Student: Which surface of the target does this binder cover? The target is a DUF1905 domain-containing protein from Actinomycetes, and the binder is a 70-residue minibinder.

Target: MAEVKVARDRIDIEFGRWERTWTGRGRVTVPLAAVDGAACVDRPLRVPRGTRRGCHVSGVAKIGVWGLVRGPRRLVAVRRGRPGLHLTLNRELAGDDFDEIVVSHRDAAGLTRRIHRAAADRRGRT

Starting binder: NENELKSEEEAKLVLRLSQEHAPYIKSQVKKLMKELNAPYYSVEIFIKDGYLNVYIPLADKVLVLRFPVN

Here is the predicted structure of the unmutated complex.
Amino acid sequence: MAEVKVARDRIDIEFGRWERTWTGRGRVTVPLAAVDGAACVDRPLRVPRGTRRGCHVSGVAKIGVWGLVRGPRRLVAVRRGRPGLHLTLNRELAGDDFDEIVVSHRDAAGLTRRIHRAAADRRGRT
Amino acid sequence: NENELKSEEEAKLVLRLSQEHAPYIKSQVKKLMKELNAPYYSVEIFIKDGYLNVYIPLADKVLVLRFPVN
């Protein structure tokens, strides 16, 4: 299960051992400036589609990178029975090769609200 | 509905077993990707007939692994 922290100017996503096996990453840091959108999705397993480099546990979980041939390119760690935090990114500002990140979290709705608030606070400082 | 309860228990079991065998499954994927020079892979996992079934389609081949669920 990925852990997510919303800081003043960034989002930190920490992958557990199993997620790291298929994503190839222990941690991903996304500058808030790179976040074009954030949403809570009820059925995160439906979001990743197409070709992949990763693991699909049938009906239960998807972990890895989806959309390899036809975009958007998504970093994915989602599971059944939990909502997902769905981030839309500016790829150039994010410093990574993903258009989107989708991670399951019990409090995806709360995380979405915190990200919106942090983005609004950042805009108010500029 | 009891079907949802059975599905959730099965989901927990398949996740636990998938996590347990993940390092070995990944080592087999890496070996095949190098041998076939494959640009991407898919690992499909499900429980059937008392086994954790793992299908790894790569290029024109499919590697199949099976682990007893106990």
């Amino acid at each position: 299960m990925a852990e997510v922290k919303v800081a003043r100017d960034r989002i930190d996503i920490e992958f557990g051992r199993w997620e790291r096996t298929w994503t190839g990453r222990g941690r991903v840091t996304v500058p808030l400036a790179a976040v074009d959108g954030a949403a809570c999705v009820d059925r995160p397993l439906r979001v990743p589609r197409g070709t992949r480099r990763g693991c699909h546990v049938s009906g239960v979980a998807k972990i890895g990178v989806w959309g390899l041939v036809r975009g958007p390119r998504r970093l994915v760690a989602v599971r059944r029975g939990r909502p997902g935090l769905h981030l839309t990114l500016n790829r150039e500002l994010a410093g990574d090769d993903f258009d989107e990140i989708v991670v399951s979290h019990r409090d995806a709705a709360g995380l979405t609200r915190r990200i919106h608030r942090a983005a609004a606070d950042r805009r108010g400082r500029t | 509905n009891e079907n949802e309860l059975k599905s959730e228990e099965e989901a927990k079991l398949v996740l636990r077993l998938s996590q347990e065998h993940a390092p070995y499954i990944k080592s087999q994927v890496k070996k095949l990707m190098k041998e076939l020079n494959a640009p991407y892979y898919s690992v499909e996992i499900f429980i059937k007939d008392g086994y954790l079934n793992v299908y790894i389609p790569l290029a024109d081949k499919v590697l199949v692994l099976r682990f007893p669920v106990n």

Tutor: It covers a helical patch bearing W18, T21 and W22, and a stretch of strand and loop from R52 to V60. The binder's first helix lies across the tryptophans and the target's valines, while its first strand pairs with the target's backbone. All structures and binding changes here are computed predictions, unconfirmed by measurement.

Student: With the starting binder as the current lead, categorise L15K+K26R: affinity-enhancing, affinity-reducing or affinity-neutral.

Tutor: Strongly affinity-reducing, by prediction. On the binder's helix, L15 rests against target W18 and V60. Lysine loses V60 and brings a positive charge near target R79, which probably repels it. Binder R26 still touches target T21 and W22 but lacks lysine's hydrogen bond to the T21 backbone. Either edit could contribute.

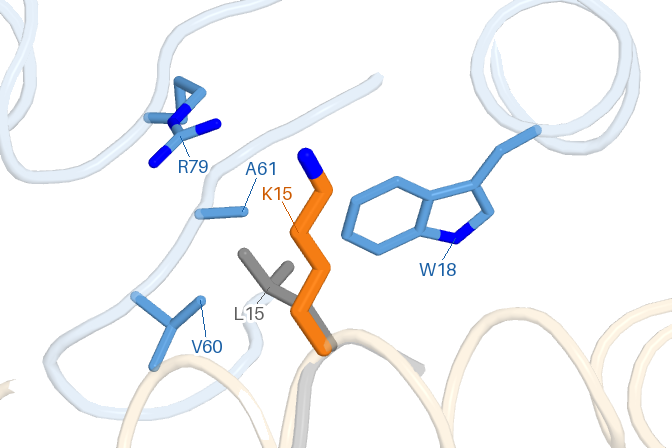
L15K beside target W18, V60 and R79, with the old side chain gray, the new one orange and target residues blue. In every panel, a dashed line is a polar contact in that particular model; some don't hold up in repeat predictions, and the text doesn't count them.

Student: What would you expect from L15E+Q19G+V43H?

Tutor: Expect much weaker binding. No reliable bound arrangement emerges, so only the old contacts offer clues. Binder L15 and Q19 both lean on target W18, and the strand residue V43 fits against target W22 and C55. Making two hydrophobic side chains polar and deleting another side chain plausibly undermines both patches.

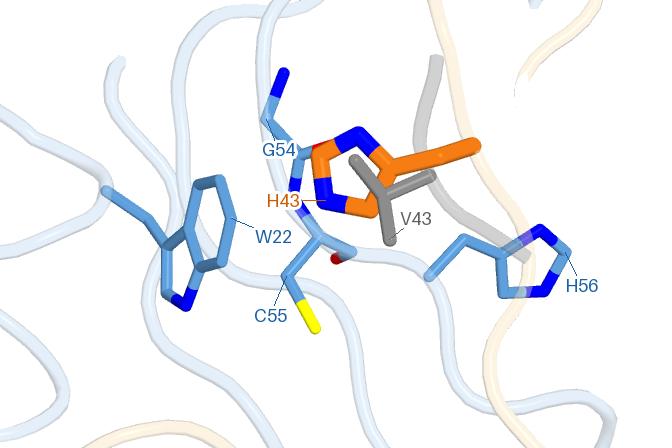
V43H with target W22, G54, C55 and H56.

Student: Report the expected outcome of E4D+K26H relative to the current lead.

Tutor: Likely improved, and this design becomes the current lead. The contacts don't explain why. Neither acid at binder loop position 4 holds the target steadily. Histidine stays against target T21 and W22 without lysine's hydrogen bond, and binder A11 leaves target V60.

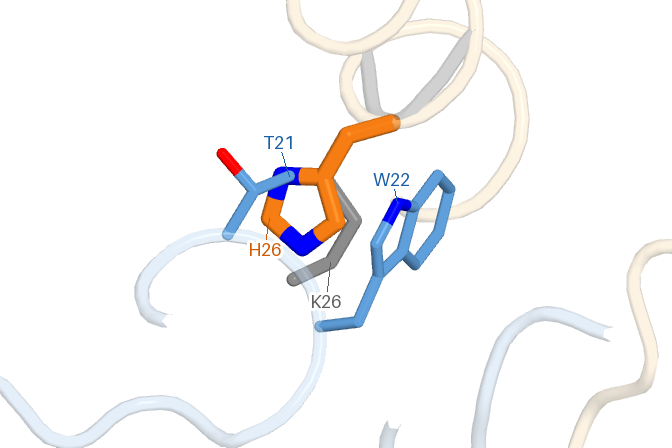
K26H with target T21 and W22.

Student: How would S7Y+V43F change the interaction?

Tutor: It is predicted to weaken it greatly, and the binder cannot be placed with confidence. Binder S7 only grazes target R80, whereas V43 sits against target W22 and C55 and pairs its backbone with G54 and H56. A phenyl ring may be too bulky there, though tyrosine could share the blame.

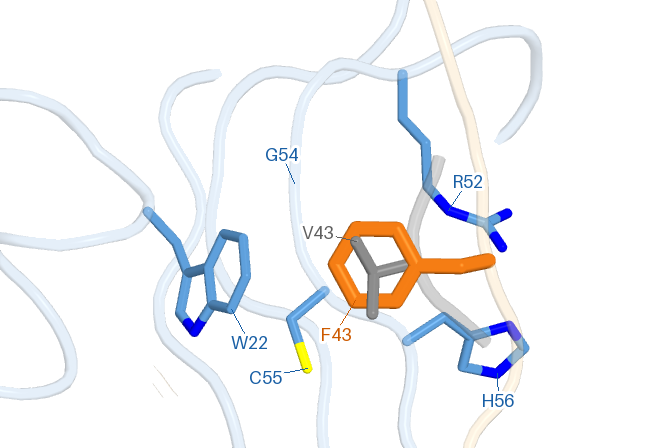
V43F among target W22, R52, G54, C55 and H56.

Student: Would H26K+Y40R+L58V be considered affinity-maturing?

Tutor: Yes, predicted affinity improves, and all three edits carry forward. Lysine regains its hydrogen bond to the target's T21 backbone. Arginine in the binder's loop largely gives up tyrosine's contact with target L68, and binder position 58, in the second strand, has no lasting contact either way. Since the opposite swap at 26 also appears in an improved design, lysine cannot simply take the credit.

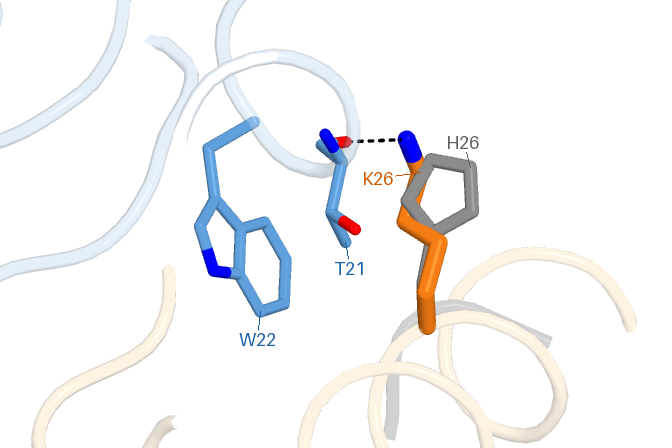
H26K with target T21 and W22.

Student: How would you describe the impact of L5P on binding?

Tutor: Positive in the prediction, making this the current lead. Leucine has no stable partner, but proline settles on target V60, and neighbouring binder D4 now hydrogen-bonds to target S58 and G59. Proline restricts the backbone, so it may hold this loop in a shape that suits the target. The gain comes despite binder S18 and A22 easing away from target W18.

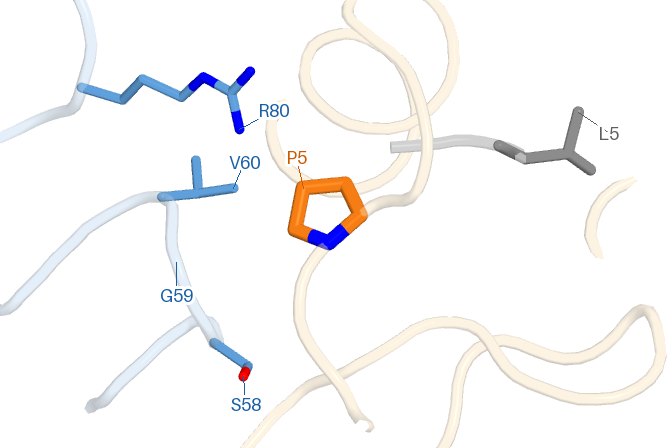
L5P near target S58, G59, V60 and R80, with the old binder overlaid on the new pose.

Student: Which category fits D4E+I25Y+R40A?

Tutor: Predicted to be sharply affinity-reducing. The longer glutamate touches target G59 but loses aspartate's hydrogen bonds, suggesting that reach matters. Tyrosine keeps isoleucine's contact with target W22 and bonds to W18, yet may crowd its neighbours, since binder Y41 loses target W22 and G54. Alanine drops only faint contacts with target L68 and V69.

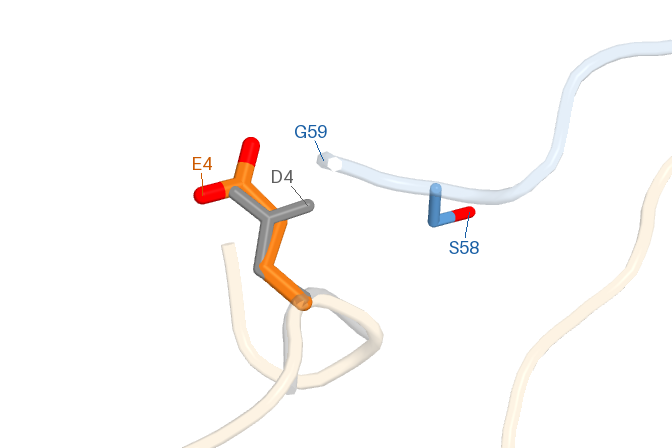
D4E with target S58 and G59.

Student: What should I expect if P5S+L15P+E44N is applied?

Tutor: Expect far weaker binding, with no dependable model of the complex. The edits replace the proline on target V60, the leucine on target W18 and V60, and the glutamate that forms a salt bridge with target R52. Proline within a helix also breaks backbone hydrogen bonding, so the binder's fold may suffer.

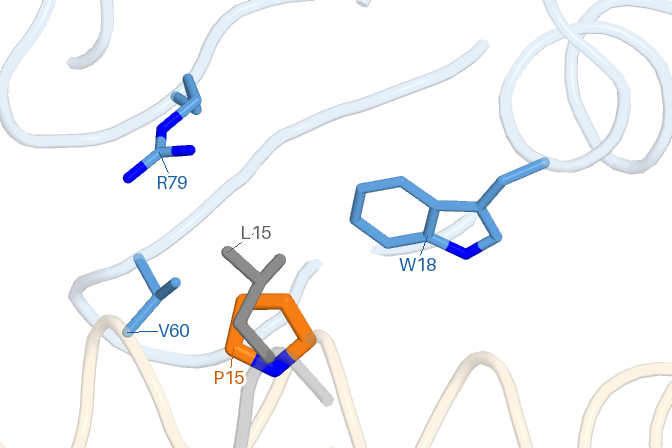
L15P near target W18, V60 and R79, with the variant overlaid on the earlier design's pose.

Student: Report the expected outcome of N3Y+E8Y.

Tutor: Likely much impaired relative to the current lead. Binder E8, early in the helix, forms a salt bridge with target R80, and tyrosine there finds no steady partner. Binder Y3 gains a backbone hydrogen bond to target S58, which asparagine only brushes, but binder D4 loses its bonds. That looks like a poor exchange.

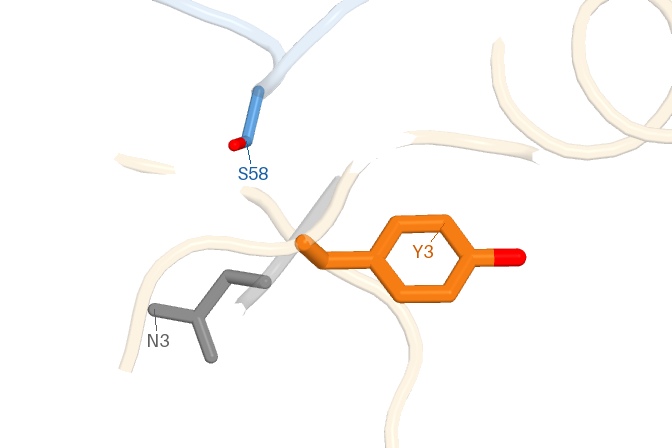
N3Y with target S58.

Student: How would D4Y+E44L+I45Q change the interaction?

Tutor: It would weaken it, according to the prediction. Tyrosine lies on target S58 and G59 without aspartate's hydrogen bonds, and leucine trades the salt bridge with target R52 for contact with H56. Glutamine preserves the strand pairing, but both it and binder V43 lose target C55, which may prefer nonpolar neighbours.

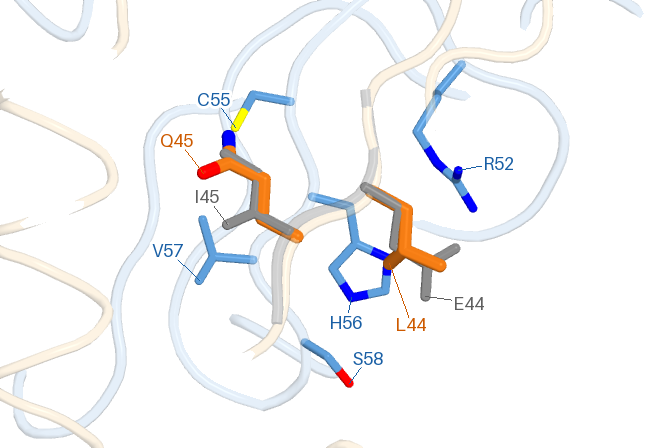
I45Q and E44L with target R52, C55, H56, V57 and S58.

Student: Would A11L+V14I+S18V mature affinity?

Tutor: No, it erodes predicted affinity. Along the binder's helix, leucine adds target V60 and valine sits more firmly on target W18 and V57, while isoleucine loses V57. Binder D4 swaps its hydrogen bonds for a salt bridge with target R80. The extra hydrophobic bulk may shift the binder's loop out of place.

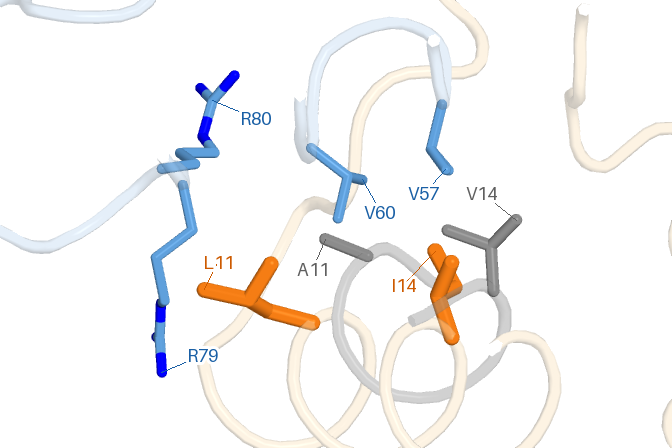
A11L and V14I with target V57, V60, R79 and R80.

Student: How would you describe the impact of E8R+K26G+E44R?

Tutor: Very negative, as modelled. Both binder glutamates face target arginines, so reversing their charges removes the salt bridges to R80 and R52 and leaves binder R44 near the positive R52. Glycine has no side chain to cover target T21 and W22. New hydrogen bonds from the binder's N-terminal loop to target R80 apparently cannot compensate.

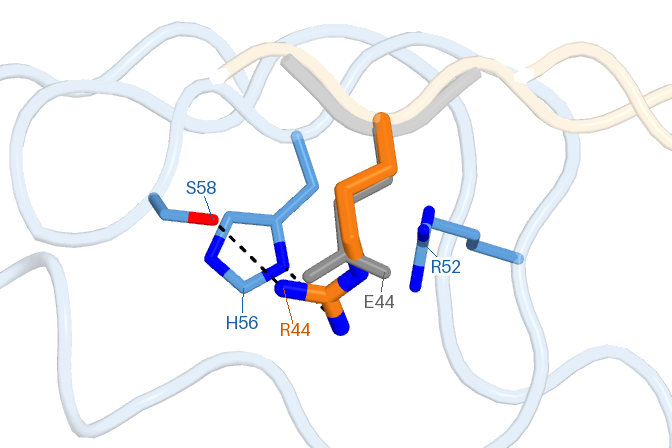
E44R with target R52, H56 and S58.

Student: Categorise E8A+I25W for me.

Tutor: Heavily affinity-reducing, by computation. Alanine cannot keep the salt bridge to target R80. Tryptophan meets target W18, whereas isoleucine meets W22, and binder V14 and L15 lose target V60 and W18 respectively. As with tyrosine at 25, a large ring may unsettle nearby contacts, although neither edit appears alone.

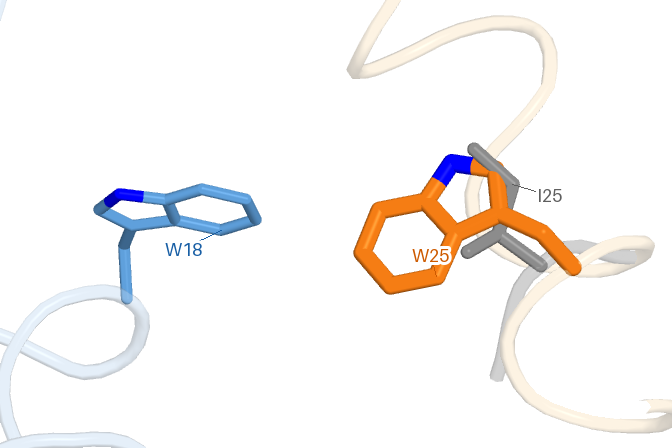
I25W beside target W18, with the old binder overlaid on the new pose.

Student: What would you expect from A11Q+V14Y+E44S?

Tutor: Expect roughly unchanged binding, so the current lead stays. Glutamine adds hydrogen bonds to target R80, tyrosine covers target V57 and V60 as valine does, and serine hydrogen-bonds to target R52 in place of the salt bridge. Binder E8 loses its own bridge, so gains and losses may cancel.

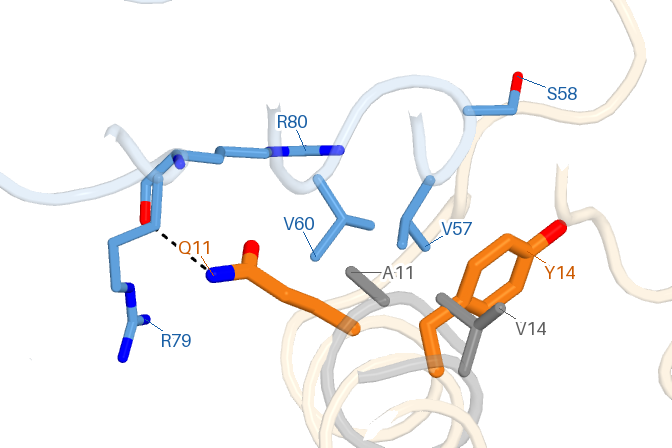
A11Q and V14Y with target V57, S58, V60, R79 and R80.

Student: Report the expected outcome of P39Q.

Tutor: Likely comparable to the current lead, and the edit is not kept. Neither residue at this binder loop position engages the target consistently, which fits the lack of change.

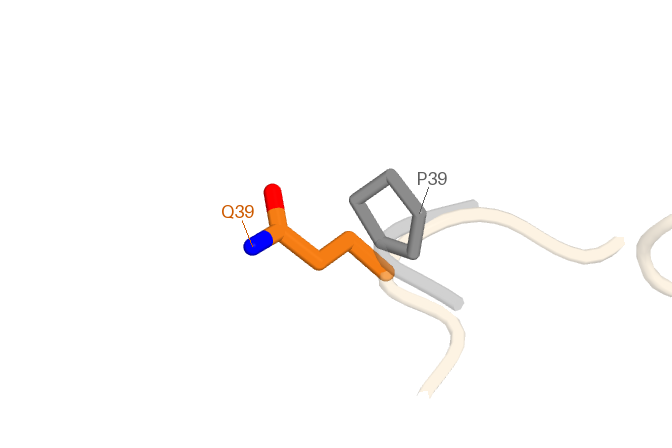
P39Q, with no target residue near enough to draw.

Student: How would K26F+Y41F change the interaction?

Tutor: It likely wouldn't change modelled binding, and neither edit is retained. Binder F26 covers target T21 and W22 without lysine's hydrogen bond. Binder F41 keeps tyrosine's contacts with target W22, R53 and G54, suggesting that the ring matters more than the hydroxyl.

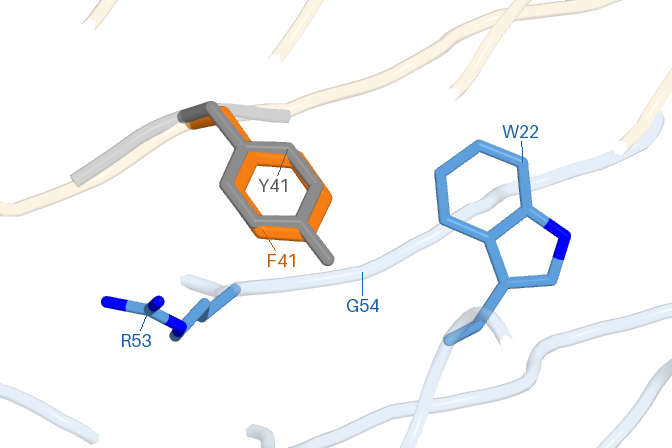
Y41F with target W22, R53 and G54.

Student: Would D4S+V14N+Y41V count as affinity-maturing?

Tutor: No, predicted affinity falls steeply. Valine seems too short to replace the ring, losing target W22 and only skimming R53 and G54. Serine lacks aspartate's bonds to target S58 and G59, and polar asparagine keeps target V57 but loses V60. Three areas thin out together, so the blame cannot be divided.

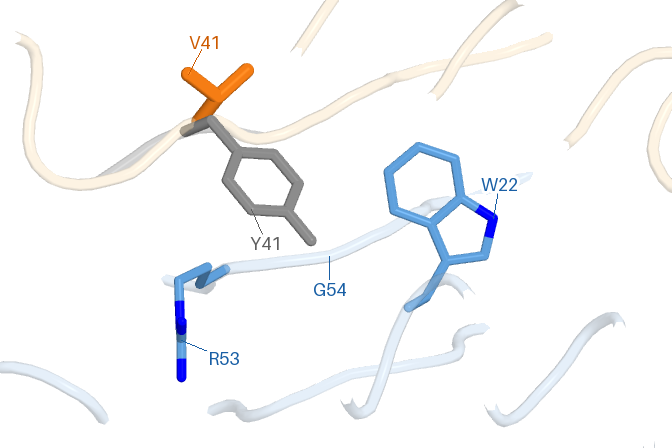
Y41V with target W22, R53 and G54.

Student: How would you describe the impact of I45H?

Tutor: Negative, in the prediction. Like isoleucine, histidine touches target C55 and V57 and maintains the strand pairing, and it even adds a hydrogen bond to the target's H56 backbone. But binder A11, V14 and V43 lose target R80, V60 and C55 respectively. A polar ring probably fits this hydrophobic spot less well.

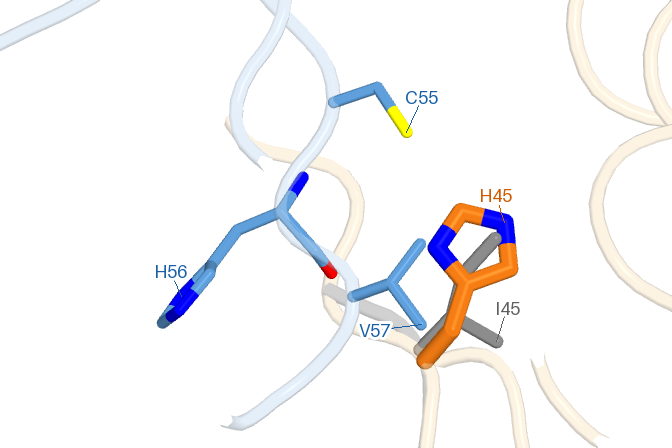
I45H with target C55, H56 and V57.

Student: Which design ranks best overall?

Tutor: The one carrying E4D+L5P+Y40R+L58V. Its predicted binding is far better than the starting binder's, and its interface is modelled with confidence.

Its sequence: NENDPKSEEEAKLVLRLSQEHAPYIKSQVKKLMKELNAPRYSVEIFIKDGYLNVYIPVADKVLVLRFPVN

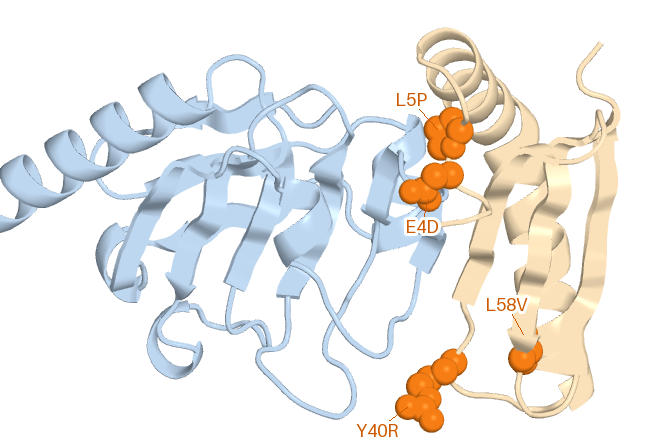
The whole final complex, with the target pale blue, the binder pale orange and side chains that differ from the start as orange spheres.

Student: So what does this target want from a binder?

Tutor: The predictions favor a strand paired with target G54, H56 and S58, with branched hydrophobic side chains at binder V43 and I45. They favor nonpolar helix residues, V14, L15 and I25, over the target's valines and tryptophans, and an aromatic ring at binder 41 against target W22. Binder P5, the one improving edit seen alone, sits on target V60 and appears to position binder D4 for hydrogen bonding. Binder E8 and E44 complement target R80 and R52, though one design holds level without those bridges. Binder position 26 accepts lysine, histidine or phenylalanine, and 14 can take tyrosine.

The predictions disfavor polar replacements at binder 45, rings at 43, large aromatics at 25, charge or proline at 15, a small side chain at 41, and positive charges facing the target's arginines. Apart from I45H, those warnings rest on combined edits, so each remains an inference.